The target was an SH2 domain-containing protein from Clupeocephala.

Target sequence: LSLSFYHFLSLSLSLWYHGALSRSDAESLLTLCKESSYLVRISESSHSEYSLSLRCSCQGFMHMKFSQLKDGKYVLGQNSQPFGTIPEVIHYYTRHKLPIRGAEHLSLLFPVLVQTL

Starting minibinder sequence: SEVERLYREIRRLMRRIRRLKRRAKRHDDVLAMTIHFFLQTVQLLYKLAREENASPAELRNLIRLTRARLRRFEARVRRAEAAAQ

Here is the predicted structure of the unmutated complex.
């Protein structure tokens, strides 16, 4: 049903983007979470870039930038296909295995929700 | 038609978000990045709604949620502008 799909994306609008959360704070949150838990944040190395932070059972955590190509499209890490927007990257990898060495067995399954209180 | 009107409203909201992002960037880069992310999310939802022939009820819901979030960002930008006087 398309309604459940829009509901999911609407929750993602509100809930898995953590803004200026540091890498260290992202790891603190992900310590409480199972493998395939993820969040998106602003990169510490550049306020013009976004990063994905991911809980990995074998490796602890992974942090990956969304690289922007000359045409404005985004790639996750080195090996992904390009996408028009970062939410589109996330949407794709909720349903496919990640193109990241060391995480090829994982998908983006469990969004880490922004704490409202 | 009603559907065409609803899509026009979503495009109007996306233009408002884009203008709000530019206002934010003058004062608060983190807020501007956050608004940019919001714009990208609405852009994806618009694309998927068109591809899946979303119903008027689904489009009205998207509009409602987008407006609610946009109002919160507008208040944050106004506070940033006031602080920068």
């Amino acid at each position: 049903l398309s309604l459940s799909f829009y509901h999911f994306l609407s929750l993602s609008l509100s809930l898995w983007y953590h803004g200026a959360l540091s890498r260290s704070d992202a790891e603190s949150l992900l310590t409480l979470c199972k493998e395939s838990s993820y969040l998106v944040r602003i990169s510490e190395s550049s306020h013009s870039e976004y990063s994905l932070s991911l809980r990995c059972s074998c490796q602890g955590f992974m942090h990956m930038k969304f690289s922007q190509l000359k045409d404005g499209k985004y790639v996750l890490g080195q090996n992904s296909q390009p996408f028009g927007t970062i939410p589109e990257v996330i949407h794709y990898y909720t349903r496919h295995k990640l193109p990241i060495r060391g995480a090829e067995h994982l998908s983006l399954l469990f969004p880490v929700l922004v704490q409202t209180l | 038609s009603e559907v065409e009107r609803l899509y026009r409203e979503i495009r109007r909201l996306m233009r408002r978000i884009r203008r709000l992002k530019r206002r934010a960037k003058r004062h608060d880069d983190v807020l501007a990045m956050t608004i940019h992310f919001f714009l990208q999310t609405v852009q994806l939802l618009y694309k998927l709604a068109r591809e899946e022939n979303a119903s008027p009820a689904e489009l009205r819901n998207l509009i409602r949620l987008t407006r609610a979030r946009l109002r919160r960002f507008e208040a944050r930008v106004r506070r940033a502008e006031a602080a920068a006087q």

All structures and outcomes here came from computing and comparing predicted complexes, and none was measured.

## Trial 1: M33L

Checked in silico, M33L looked like a downgrade, and the starting design remained the current lead. On binder helix 2, M33 had packed against target I42, H47, S48, E49 and Y50, with a backbone hydrogen bond to Y50. Leucine kept only the Y50 packing. The binder shifted, losing hydrogen bonds to target Y17 and Y74 and the contact between its H36 and target Y50. The shorter, branched side chain probably could not span this patch.

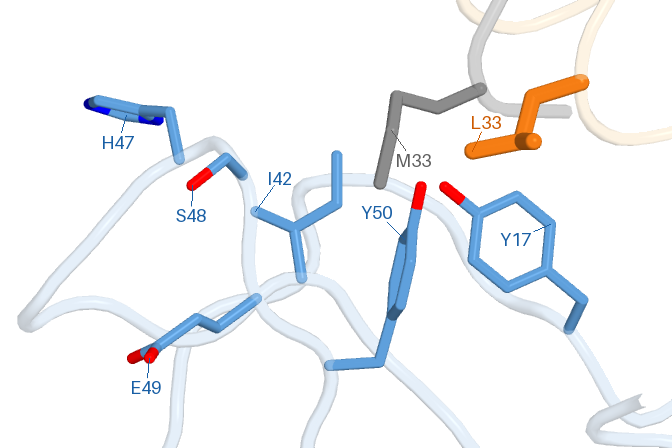
M33L, with the old side chain in gray, the new one in orange, and target Y17, I42, H47, S48, E49 and Y50 in blue. Only one of the repeated predictions is pictured each time, with dashes for its possible hydrogen bonds; the description keeps to bonds found in a majority of the models.

## Trial 2: L48W

Modelling suggested that L48W, on binder helix 2, made little difference to recognition of the target, and it was not kept. Leucine had only grazed target H91, whereas tryptophan lay against F5, L9 and H91. Binder H36 and Q40 also gained contacts with target Y74. The contacts did not explain why these additions brought no benefit.

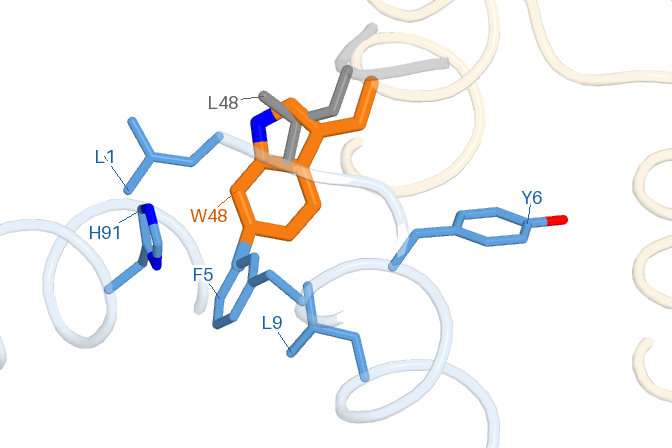
L48W with target L1, F5, Y6, L9 and H91.

## Trial 3: V30A

With V30A, predicted binding suffered, so valine stayed. From binder helix 2, V30 had rested on target A20 and I42, while alanine made no lasting contact. Trimming the side chain presumably uncovered this small hydrophobic patch. New contacts from binder E52 to target L1 and binder R72 to target L117 did not compensate.

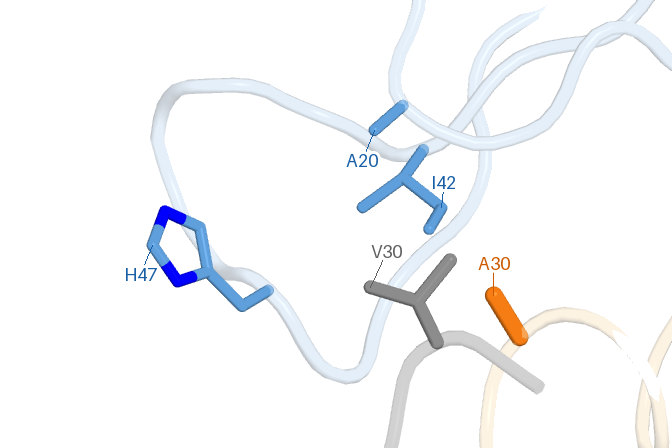
V30A with target A20, I42 and H47.

## Trial 4: F37L

F37L was predicted to make the binder less potent at binding than the current lead, and was dropped. The F37 ring, on binder helix 2, had sat among target W16, Y17, V40, Y50, I86 and P87. Leucine reached only Y17, Y50 and I86, and binder T34 lost its hydrogen bond to target Y17. Although hydrophobic, leucine seemed too small to fill this aromatic-lined pocket.

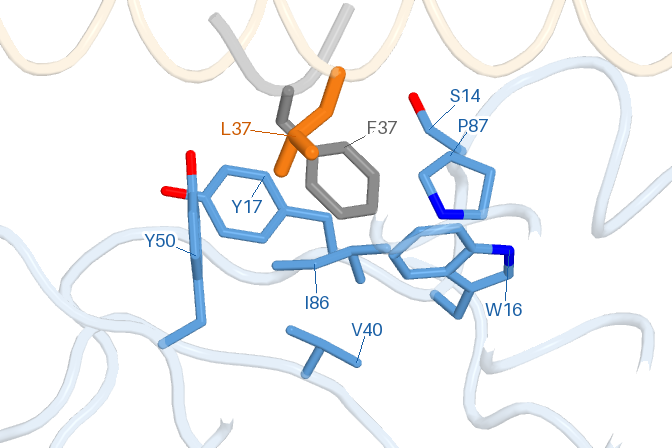
F37L among target S14, W16, Y17, V40, Y50, I86 and P87.

## Trial 5: K47H

K47H gave a far worse binder in the predictions, so lysine was retained. On binder helix 2, K47 had formed a salt bridge with target E88. Histidine is shorter and mostly uncharged at neutral pH, making loss of that pairing a plausible cause. The variant could not be placed reliably on the target, so its own contacts were unknown.

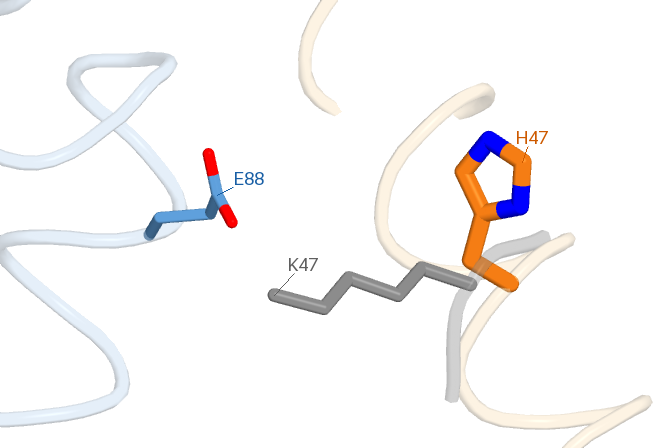
K47H with target E88.

## Trial 6: F37D

In silico, F37D looked like a severe downgrade, and the current lead stood. No dependable binding arrangement emerged for the variant. Aspartate would have put a small, charged group where the binder's ring had met target W16, Y17, V40, Y50, I86 and P87. The cost of burying that charge, added to the lost packing, could explain why it fared worse than leucine.

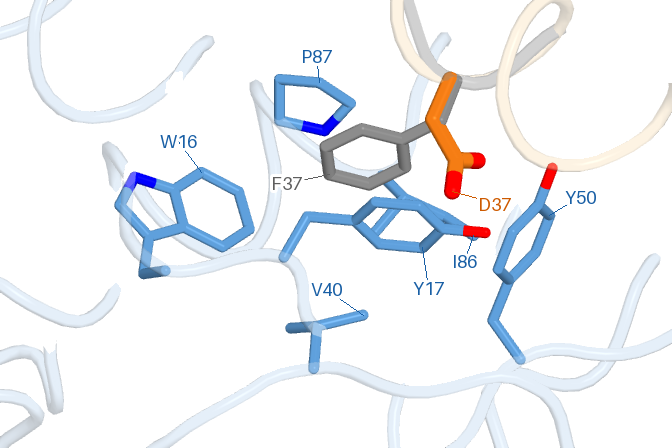
F37D laid onto the earlier design's pose, with target W16, Y17, V40, Y50, I86 and P87.

## Trial 7: E52R

The model suggested that E52R hindered recognition of the target, and the substitution was set aside. Glutamate at this position on binder helix 2 had only brushed target S2 and F5, and arginine made similarly faint contact with S4. The charge was reversed, but these marginal contacts offered no clear reason for the decline.

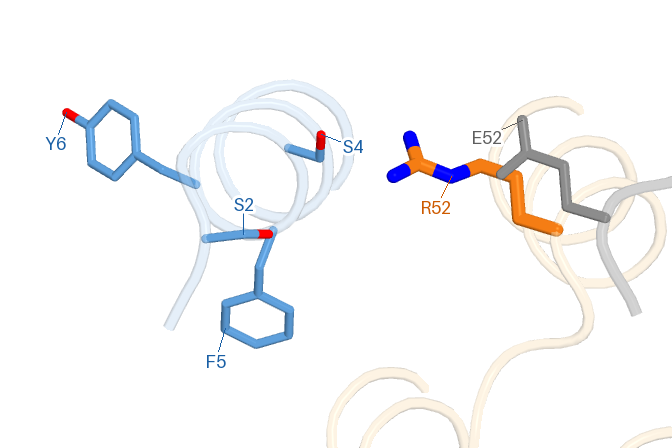
E52R with target S2, S4, F5 and Y6.

## Trial 8: Q40M

With Q40M, predicted binding improved greatly, and this variant became the current lead. On binder helix 2, glutamine had hydrogen-bonded to target Y74 and the backbone of I86 while touching T85 and P87. Methionine gave up those bonds and nestled against Y50, Y74, T85, I86 and P87. A flexible, nonpolar chain apparently suited this largely hydrophobic surface better than an amide. Binder H36 also gained a hydrogen bond to target Y74, while binder Q43 and E52 picked up target T85 and L1, respectively.

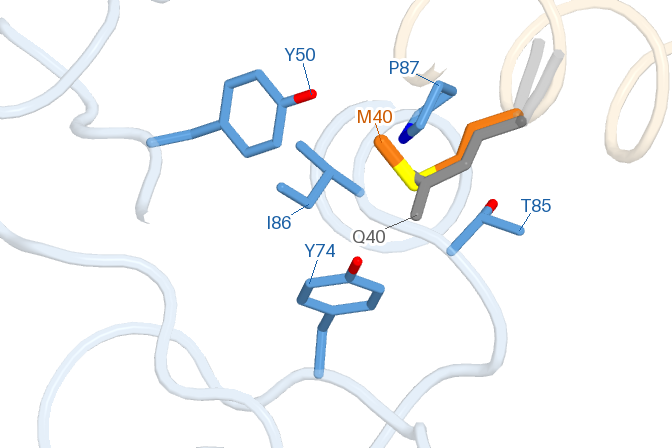
Q40M among target Y50, Y74, T85, I86 and P87.

## Trial 9: M40Y

M40Y was computed to leave the binder far less potent at binding than the current lead, so methionine was carried forward. The tyrosine variant yielded no trustworthy complex to inspect. Its rigid, bulky ring may not have fitted the space among target Y50, Y74, T85, I86 and P87, to which methionine could bend.

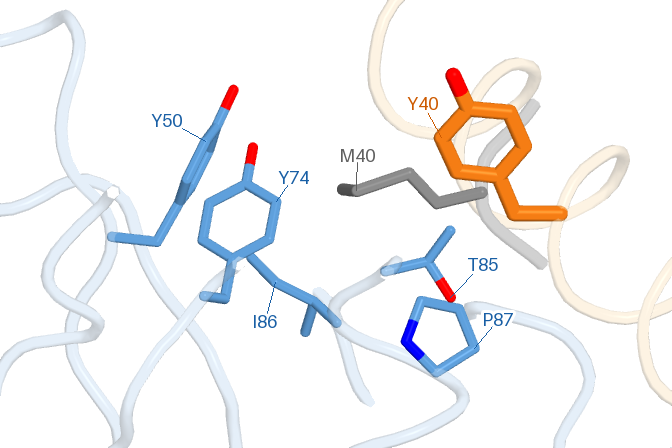
M40Y with target Y50, Y74, T85, I86 and P87.

## Trial 10: T34D

T34D gave a better predicted binder and joined Q40M in the current lead. Like threonine, aspartate on binder helix 2 both leaned on target Y17 and hydrogen-bonded to it. Elsewhere, binder T41 lost its packing with target S12, and binder L44 and L45 lost theirs with target F8. A carboxylate may accept a stronger hydrogen bond from tyrosine, but the contacts alone did not account for the gain.

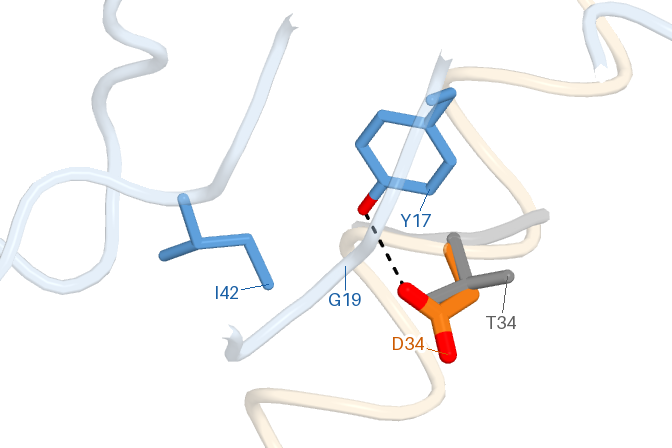
T34D with target Y17, G19 and I42.

## Trial 11: L44V

Checked computationally, L44V looked like a wash and was not adopted. Leucine on binder helix 2 had touched target L9, P87 and E88. Valine kept these and added T85, while binder V30 gained target H47. The smaller hydrophobic side chain seemed to cover this surface about as well.

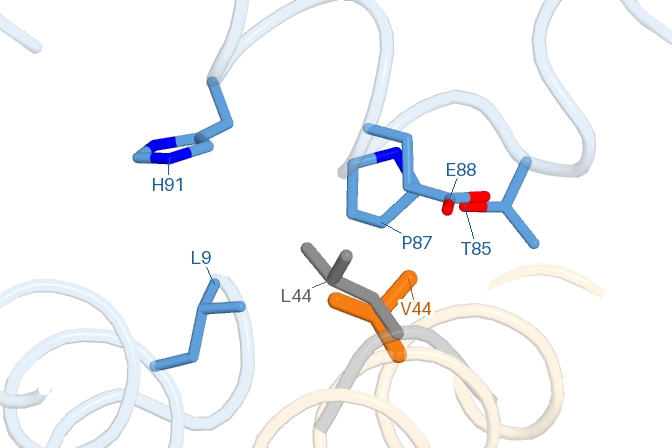
L44V with target L9, T85, P87, E88 and H91.

## Trial 12: F37W

Modelling indicated that F37W impaired recognition of the target, so the binder kept phenylalanine. Tryptophan held on to target Y17, V40, Y50, I86 and P87 and added a backbone hydrogen bond to Y50, but lost S14 and W16. Binder V30 gained target A20, while binder R69 left target L13. With leucine and aspartate also falling short, the pocket appeared to favor the particular size and shape of a phenyl ring.

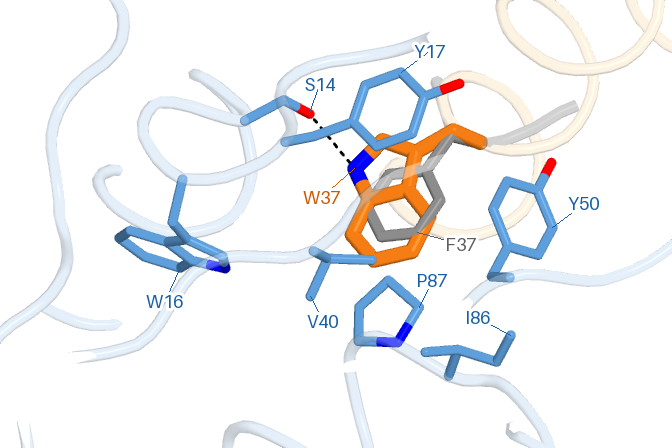
F37W among target S14, W16, Y17, V40, Y50, I86 and P87.

## Trial 13: M33D

In the case of M33D, computed binding suffered badly, and the current lead was unchanged. Aspartate kept the contact with target I42 and the backbone hydrogen bond to Y50, and formed hydrogen bonds to the side chain and backbone of S48. However, packing against target S48, E49 and Y50 disappeared, as did the bond from binder H36 to target Y74. As with leucine, lost reach probably mattered, and a negative charge near target E49 may have added to the cost.

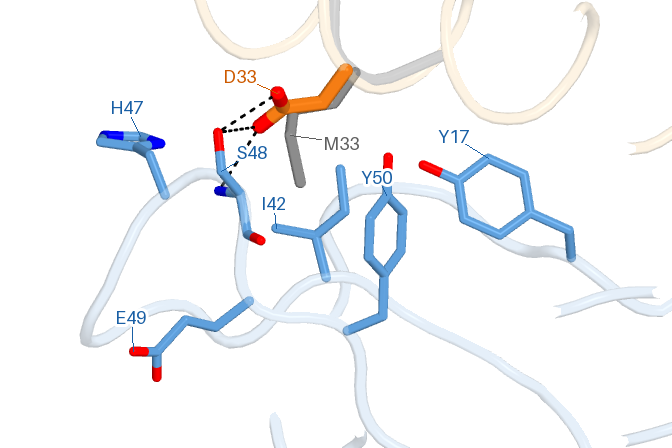
M33D with target Y17, I42, H47, S48, E49 and Y50.

## Trial 14: T41S

T41S was predicted to leave the binder about as potent at binding as the current lead, and was not taken up. Threonine on binder helix 2 had hydrogen-bonded to target S14, whereas serine merely skimmed P87. Binder R69 also lost its packing with target L13. Neither lost interaction seemed to contribute much.

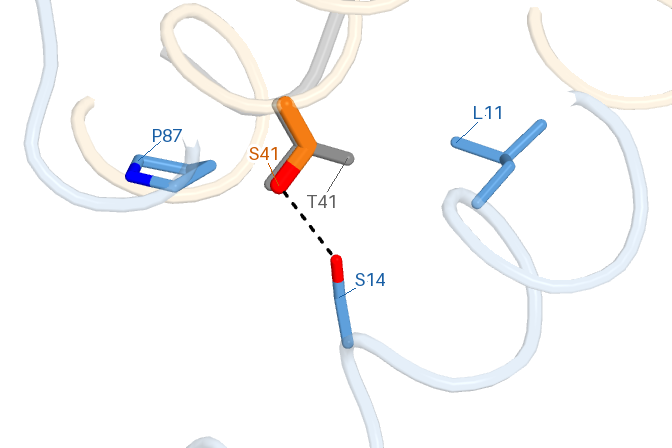
T41S with target L11, S14 and P87.

## Trial 15: N61E

N61E brought no real change in modelled binding, so asparagine stayed. On binder helix 3, N61 had made no consistent contact with the target, while glutamate reached target Y6. That contact was perhaps too peripheral to matter.

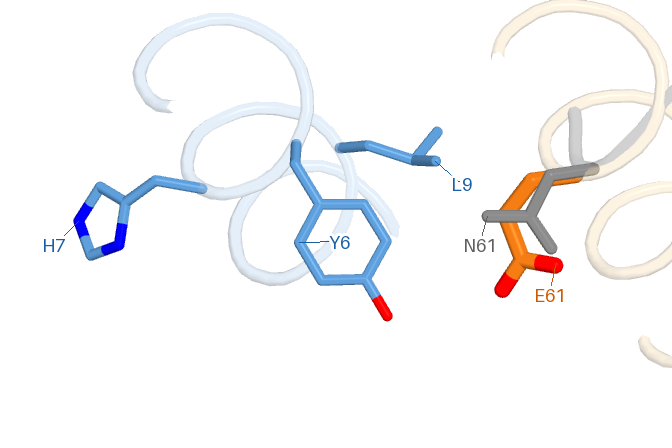
N61E with target Y6, H7 and L9.

## Trial 16: L44F

Tested in silico, L44F looked like an upgrade and was added to the current lead. The binder's leucine had contacted target L9, P87 and E88, and phenylalanine exchanged L9 for H91. Its broad ring probably covered the target helix bearing P87, E88 and H91 more fully than leucine or valine, neither of which had packed against H91.

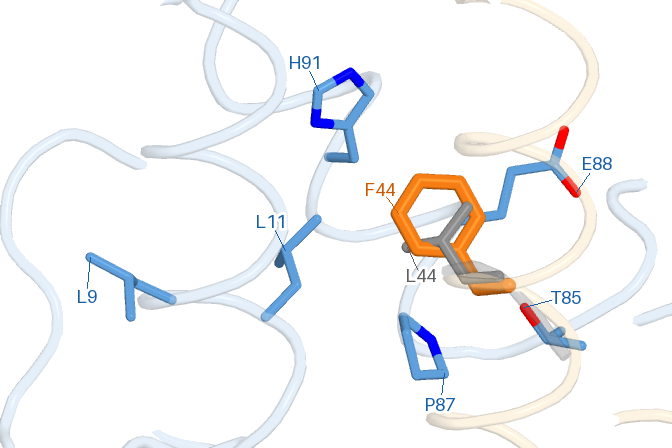
L44F with target L9, L11, T85, P87, E88 and H91.

## Trial 17: E58H

The model suggested that E58H left recognition of the target essentially unaffected, and it was not carried forward. Glutamate on binder helix 3 had made only glancing contact with target S2, S4 and F5. Histidine settled against target F5, as did binder A54. As with L48W and N61E, extra packing near the target's N-terminus brought no evident benefit.

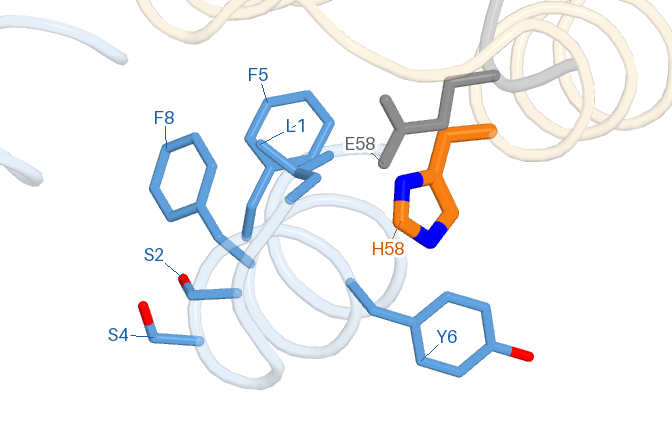
E58H with target L1, S2, S4, F5, Y6 and F8.

## What the target wants from a binder

The best design combined T34D, Q40M and L44F. It was predicted to bind far better than the starting design, and its interface was modelled with confidence.

Final sequence: SEVERLYREIRRLMRRIRRLKRRAKRHDDVLAMDIHFFLMTVQFLYKLAREENASPAELRNLIRLTRARLRRFEARVRRAEAAAQ

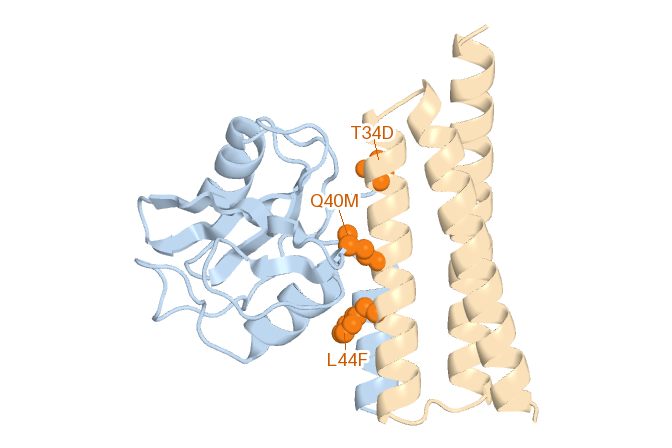
The whole final complex, with the target in pale blue, the binder in pale orange, and the T34D, Q40M and L44F side chains as orange spheres.

The predictions favored an interface carried by hydrophobic side chains of the right shape along binder helix 2. Position 37 did best with phenylalanine, in the pocket formed by target W16, Y17, V40, Y50, I86 and P87. Long, flexible methionines were preferred on either side, at 33 against target I42 and H47 through Y50, and at 40, the source of the largest gain, against target Y50, Y74 and T85 through P87. At 44, an aromatic ring reaching target H91 ranked above the smaller aliphatic side chains.

Around this core, the predictions favored aspartate at binder 34, hydrogen-bonded to target Y17, and lysine at binder 47, paired with target E88. In the starting binder, valine at 30 also ranked above alanine, and glutamate at 52 above arginine.

The changes most strongly disfavored were aspartate at binder 33 or 37, tyrosine at 40 and histidine at 47. Leucine at 33 or 37 and tryptophan at 37 carried smaller but clear predicted costs, so hydrophobicity alone was not enough. The substitutions tried at binder 41, 48, 58 and 61 made little difference, suggesting that fit in the core mattered more than added contacts at the edge.